# Shaping a minibinder for the NrdR ATP-cone domain

The target is the ATP-cone domain of the transcriptional repressor NrdR from Rhodopirellula baltica. The site is a mostly helical surface that mixes nonpolar and charged side chains, with a basic loop beside it.

Target sequence: VRVVKSDETREPFDREKIKRGIERACSKRAVTSDEIEKTVQKIEEAIYAEFDMEIPTATIGEVVLRKLATLDEVAYIRFASVYRDFDDAKD

Starting minibinder, 71 residues: MSSESSSSEITLRALEFFYNKLEKKLENGEISEKELDEILDALESFSGSRAARRVKREIIEMIREYKRRRQ

Predicted starting complex, target first:
Amino acid sequence: VRVVKSDETREPFDREKIKRGIERACSKRAVTSDEIEKTVQKIEEAIYAEFDMEIPTATIGEVVLRKLATLDEVAYIRFASVYRDFDDAKD
Amino acid sequence: MSSESSSSEITLRALEFFYNKLEKKLENGEISEKELDEILDALESFSGSRAARRVKREIIEMIREYKRRRQ
């Protein structure tokens, strides 16, 4: 699965980028590393089940936020506030 | 006044969803003072479209009003 960014460029799907974003959102929260890894696995499964070839970056953000909504409310809002990092090529 | 991309629209929808969810939690008393302080802290670093910033302010005002009523 390839990620289509807002400028129409493509990059490989990178679960570790998603995991790092979730780890930052969960900083100092009572959320274990196991819970984070399971959440990343659910996101990955949803993406591969719903998309064959390509997924827009915006859609990835929606999938992540849906899973964070059941994990931790503070992590949800933290991730939403920095979501633009997944759409930017500044990495 | 700048136009925002599709990622900016998702941020707006995420904040609108969060407002509604937080409102219900406040009504039910299902969120701690510590969590509210952490939400406020997260929102301080927030940037985005004018619409998103307006919803952010509404969330902050809702939290502050809740805290005032409990004083």
């Amino acid at each position: 699965v390839r990620v289509v960014k807002s400028d129409e460029t493509r990059e490989p799907f990178d679960r570790e980028k998603i995991k790092r974003g979730i780890e930052r959102a969960c900083s100092k929260r009572a959320v274990t590393s196991d819970e984070i890894e399971k959440t990343v696995q659910k996101i990955e499964e949803a993406i591969y089940a719903e998309f064959d070839m390509e997924i827009p970056t915006a859609t990835i953000g929606e999938v992540v936020l849906r899973k964070l909504a059941t994990l931790d409310e503070v992590a949800y809002i933290r991730f939403a506030s920095v979501y633009r990092d997944f759409d930017d090529a500044k990495d | 006044m700048s136009s925002e991309s599709s990622s900016s629209e998702i941020t707006l929808r995420a904040l609108e969803f969060f407002y509604n969810k937080l409102e219900k939690k406040l009504e039910n008393g299902e969120i701690s003072e510590k969590e509210l302080d952490e939400i406020l802290d997260a929102l301080e670093s927030f940037s985005g479209s004018r619409a998103a910033r307006r919803v952010k302010r509404e969330i902050i005002e809702m939290i502050r009003e809740y805290k005032r009523r409990r004083q």

Every structure and binding outcome here comes from computational prediction, and none is measured. Each candidate makes substitutions in the current lead, the best binder so far.

## Helix 1 and the start of the chain

The binder's Ile10 rests against the target's Ala58, Glu62 and Tyr83, its Arg13 forms a salt bridge with that glutamate, and its Ser5 has no steady contact. What is the verdict on S5N, I10Y and R13Y?

Neutral, by prediction, so the lead stays. Tyr10 hydrogen-bonds to the target backbone at Gly61 and Glu62 and reaches Leu65, while binder Tyr13 finds no partner. Gains and losses may cancel.

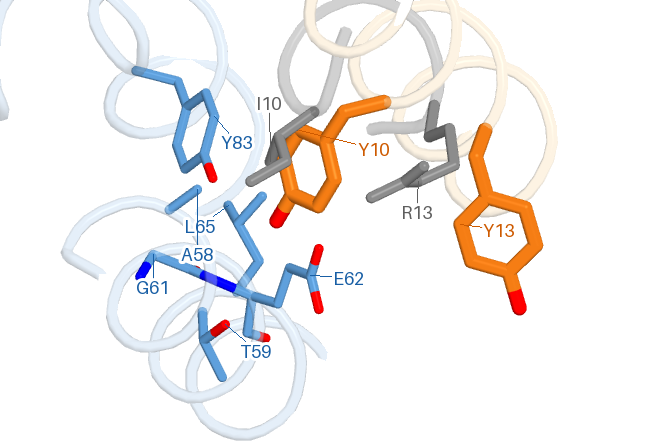
I10Y and R13Y near target Glu62, Leu65 and Tyr83, with old side chains gray, new ones orange and target residues blue. The close-ups each come from a single predicted structure, whose polar contacts are dashed; the discussion ignores those that don't recur across predictions.

Binder Ser8 grazes target Arg84, while the binder's Ser6 and Ser32 make no lasting contact. Are S6P, S8D and S32T likely to harm binding?

No, they are predicted to help slightly, and all are kept. Asp8 forms a salt bridge with target Arg84, and Pro6 brushes target Ala58. Charge pairing is a plausible cause, though it is not tested alone.

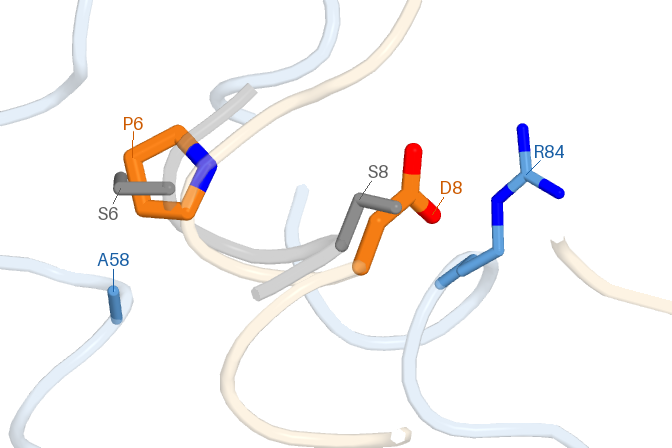
S8D and S6P beside target Arg84 and Ala58.

## Helix 2 and the loop after it

Binder Glu38 pairs with target Arg29 and lies against Val74, while binder Phe46 leans on target Ser81. Judge E38M with F46L: does binding drop?

No, predicted binding climbs, and this becomes the current lead. Met38 packs against the target's Arg29 and Val74, Leu46 keeps the serine contact, and binder Ala42 gains target Ile77. Methionine may suit this partly nonpolar spot, especially as binder Glu35 already pairs with the arginine, but leucine could share the credit.

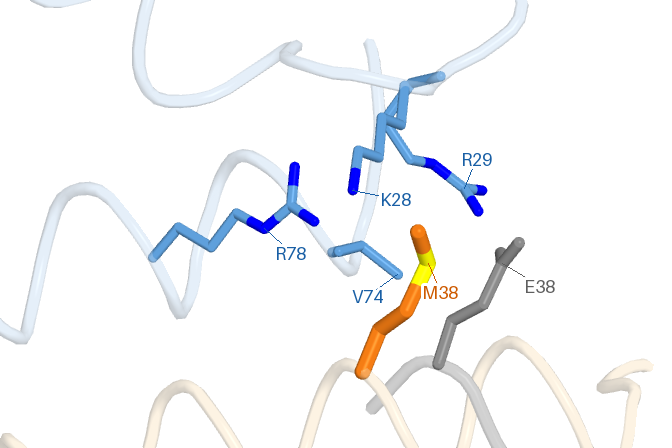
E38M among target Lys28, Arg29, Val74 and Arg78.

## Along helix 1

Binder Lys21 forms a salt bridge with target Glu73 and a hydrogen bond to the backbone of target Ala69. Binder Lys67 has no steady contact. What verdict would you give K21M with K67R?

Slightly favourable: modelled binding edges up, and both carry forward. Met21 still lies against target Glu73, but the polar bonds go, as does binder Lys25's salt bridge to that residue. Perhaps packing matters more here than charge pairing, which must compete with water.

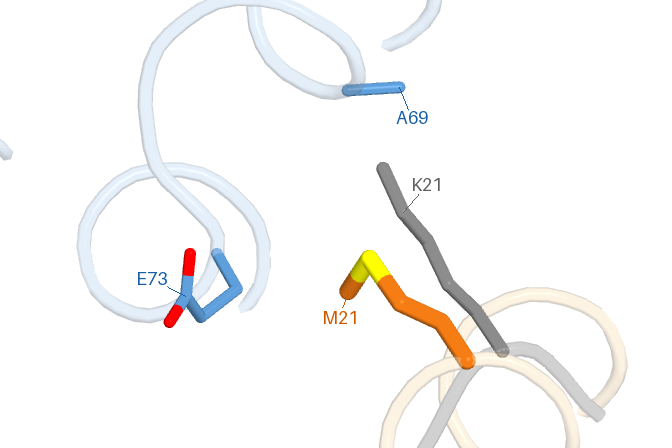
K21M beside target Ala69 and Glu73.

Binder Ser7 rests on target Arg84, binder Thr11 skims it, and Ile10 still meets target Ala58, Glu62 and Tyr83. If we introduce S7D, I10V and T11V, should the binder improve?

Yes, a slight improvement is expected, and the lead takes all three. Asp7 hydrogen-bonds to target Tyr83, Val10 retains isoleucine's partners, and Val11 lightly touches target Ala80, Tyr83 and Arg84. The fit around the tyrosine may be better, but no single substitution can claim the gain.

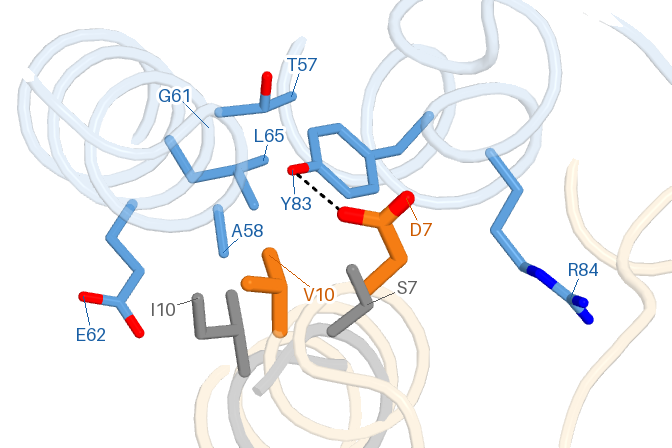
I10V and S7D near target Ala58, Glu62, Tyr83 and Arg84.

Binder Phe17 lies on target Ala69 and Tyr76, whereas binder Lys34 has no regular partner. Your verdict on F17R with K34E?

Neutral in the prediction, and neither is kept. Arg17 still packs against target Tyr76, but loses Ala69 and approaches the like charge of target Arg66. Its long side chain may partly stand in for the ring.

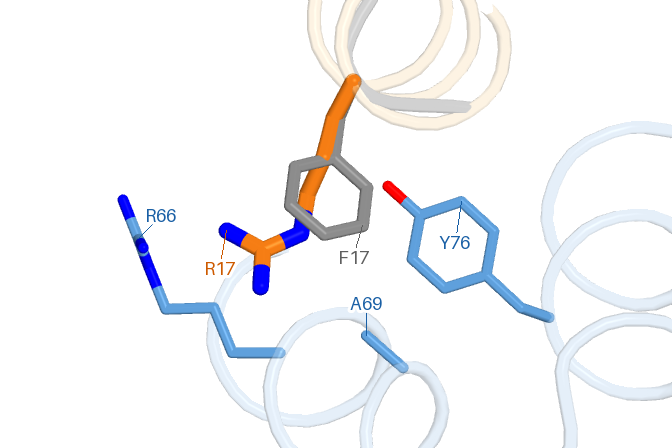
F17R near target Arg66, Ala69 and Tyr76.

Now combine F17R, replacing that same ring, with E44S and S45K in helix 2. Binder Glu44 has no stable contact, and Ser45 grazes target Ser81 and Val82. Is this likely to be harmful?

Yes, predicted binding falls, and the lead stands. Arg17 keeps target Tyr76, but binder Arg13 loses its bridge to target Glu62, and binder Met21 shifts from target Glu73 to Ala69. Since F17R is tolerated in other company, the helix 2 substitutions or the combination may be responsible.

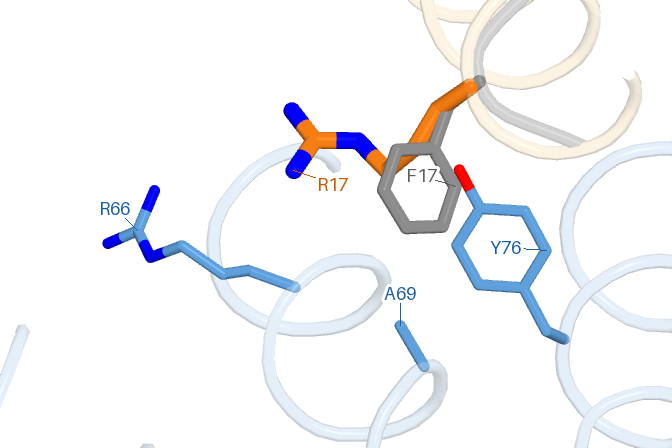
F17R in this candidate, with target Arg66, Ala69 and Tyr76.

The binder's Asn20 and Lys24 make no steady contact with the target. Judge N20D with K24R: does binding drop?

No, it holds steady in the model, and the lead is unchanged. Neither new side chain engages the target, which probably explains why.

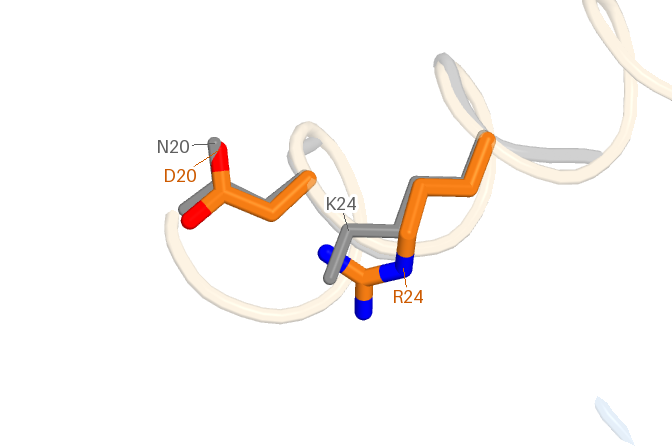
N20D and K24R, with no target residue close enough to draw.

## The face shared by helices 1 and 2

Binder Val10 sits against target Ala58, Glu62 and Tyr83; binder Phe18 against target Glu73, Tyr76 and Ile77; and binder Met38 against target Val74. What verdict would you give V10S, F18W and M38N?

Strongly unfavourable: predicted binding falls sharply, and the candidate is dropped. No reliable bound arrangement emerges, so new contacts cannot be read. Making two nonpolar positions polar while enlarging a closely packed ring could spoil the fit in several ways.

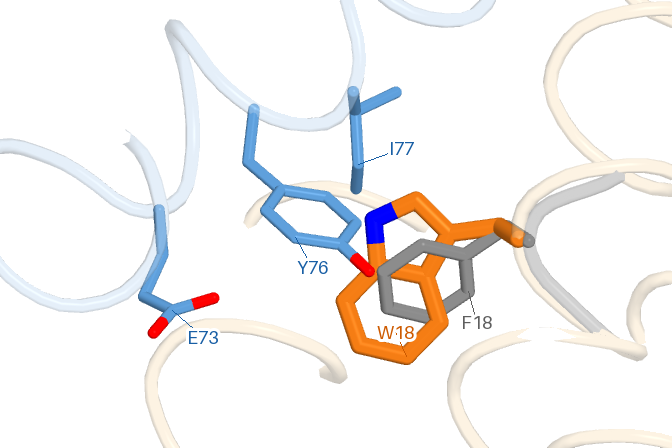
F18W near target Glu73, Tyr76 and Ile77, with the old binder laid onto the new pose.

## Helix ends and loops

Binder Ser45 only skims target Ser81 and Val82, and the binder's Asn28 and Arg70 lack steady partners. If we introduce N28K, S45K and R70N, should we expect improvement?

No, expect no meaningful change, so the lead stays. Lys45 just brushes target Ser81 and the others remain unengaged, suggesting tolerant positions.

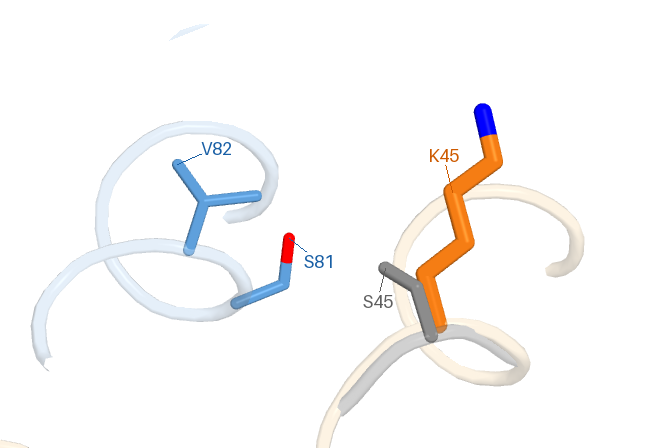
S45K beside target Ser81 and Val82.

The binder's loop residues Ser3 and Gly29 have no lasting hold on the target. Verdict on S3N with G29D?

Neutral, as computed, and neither is adopted. The new residues find no partners either. Binder Arg13's salt bridge and binder Ala14's backbone hydrogen bond to target Tyr76 both disappear, so neither seems essential.

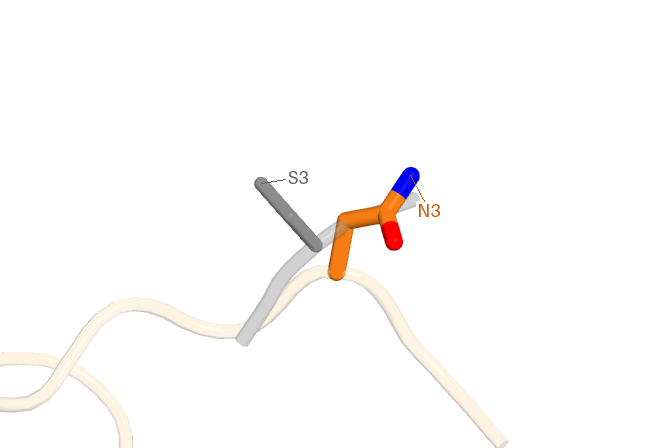
S3N, with no target residue near enough to show.

## Around the target's Tyr83 and Tyr76

Binder Pro6 grazes target Ala58, which binder Val10 contacts along with target Glu62 and Tyr83. Are P6E and V10M likely to be harmful?

No, they are predicted to be neutral, and the lead remains. Glu6 brushes target Pro56 and Ala58, while Met10 trades target Ala58 for Gly61 and Leu65. This patch apparently has room for a longer nonpolar side chain.

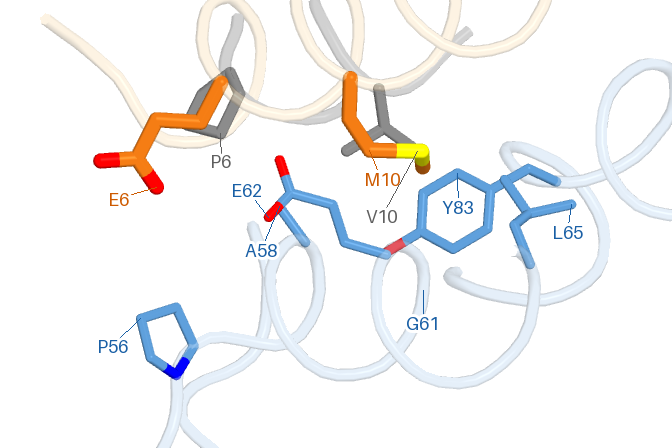
V10M and P6E near target Pro56, Ala58, Glu62, Leu65 and Tyr83.

Binder Asp7 hydrogen-bonds to target Tyr83, and binder Met21 rests on target Glu73. Judge D7A with M21L: does binding drop?

No, computed binding holds steady, and the lead is retained. Ala7 and Leu21 pack against the same respective partners, suggesting that contact matters more here than the hydrogen bond.

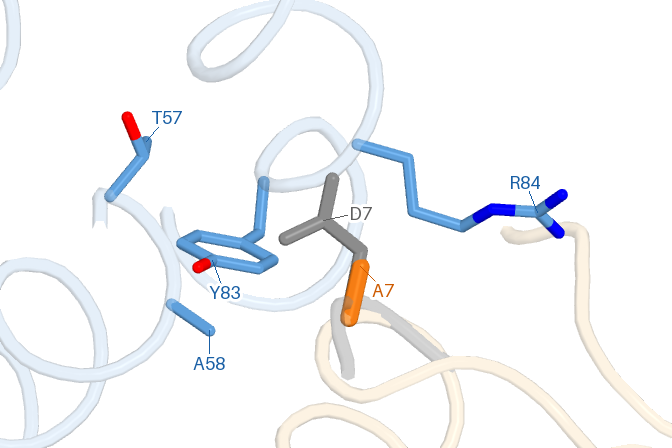
D7A near target Ala58, Tyr83 and Arg84.

Binder Pro6 lightly meets target Ala58, and binder Phe17 covers target Ala69 and Tyr76. What verdict would you give P6W with F17Y?

Unfavourable: modelled binding goes down, and both are discarded. Tyr17 keeps the ring's partners, Trp6 merely grazes target Ala58 and Tyr83, and binder Val10 loses target Ala58. Tryptophan's bulk or tyrosine's hydroxyl may disturb how the helix sits, but the contacts do not settle it.

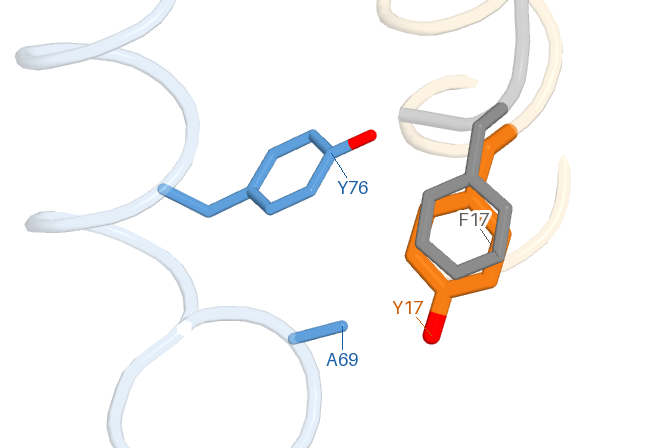
F17Y beside target Ala69 and Tyr76.

## Across helices 1 and 2 and their loops

Binder Leu46 leans on target Ser81, and binder Val10 on target Ala58, Glu62 and Tyr83. If we introduce V10I and L46Q, should the binder improve?

No, expect a decline, so the lead stays. Gln46 loses its contact, Ile10 misses target Tyr83, and binder Ala42 leaves target Ile77. Isoleucine serves in earlier leads, so suspicion falls on the polar glutamine, though its effect is not isolated.

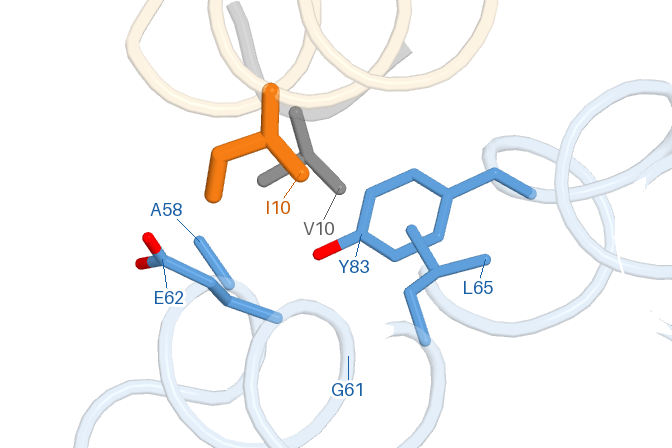
V10I among target Ala58, Glu62, Leu65 and Tyr83.

Binder Glu35 forms a salt bridge with target Arg29 and lies against Val74, near the like charge of target Glu73. Binder Ile31 grazes that glutamate, and binder Val11 skims target Ala80, Tyr83 and Arg84. Verdict on V11S, I31N and E35K?

Severely detrimental in the prediction, and none is kept. The binder has no dependable placement. Lys35 may repel target Arg29, and losing two nonpolar side chains could also loosen the binder's own fold.

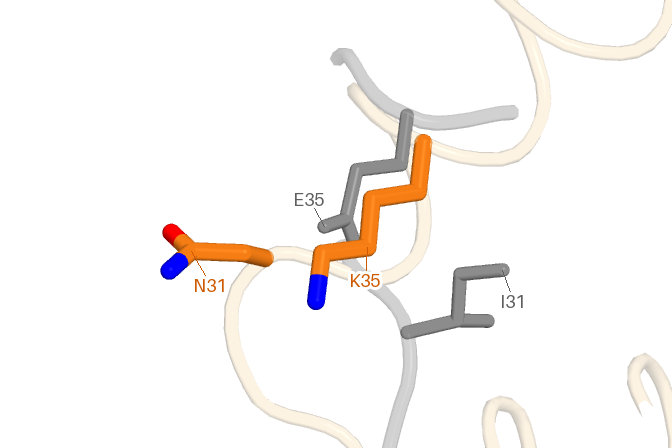
E35K and I31N, with the old binder laid onto the new pose and no target residue close enough to draw.

## The whole interface

The best design carries S6P, S7D, S8D, I10V, T11V, K21M, S32T, E38M, F46L and K67R. It is predicted to bind far better than the start, through a confidently modelled interface.

Final sequence: MSSESPDDEVVLRALEFFYNMLEKKLENGEITEKELDMILDALESLSGSRAARRVKREIIEMIREYRRRRQ

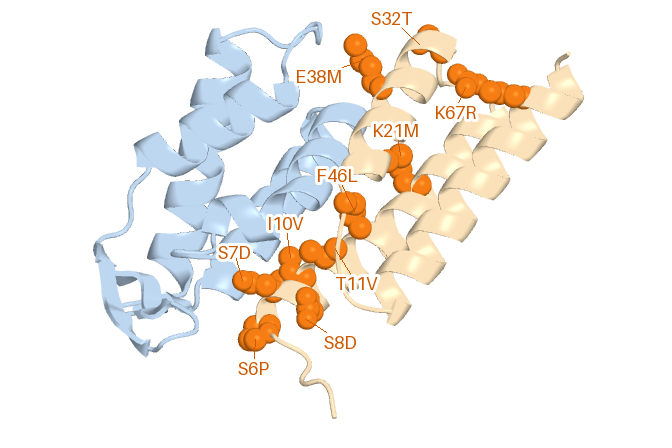
The final complex, with the target pale blue, the binder pale orange and side chains that differ from the start as orange spheres.

What does this target want? The predictions favor a largely nonpolar face spanning two helices. On binder helix 1, that means valine or methionine at position 10 against target Tyr83, phenylalanines at 17 and 18 around target Tyr76, and methionine or leucine at 21. On helix 2 and its loop, it means Met38 against target Val74, the binder's Ile39, Ala42 and Leu43 around target Ile77, and Leu46 at target Ser81. Acidic side chains at binder positions 8 and 35 complement target Arg84 and Arg29.

Because the substitutions come in groups, the warnings are tentative. The predictions disfavor candidates that put serine, asparagine or glutamine at binder positions 10, 11, 31, 38 or 46, enlarge the rings at 17 or 18, add tryptophan at 6, or reverse the charge at 35.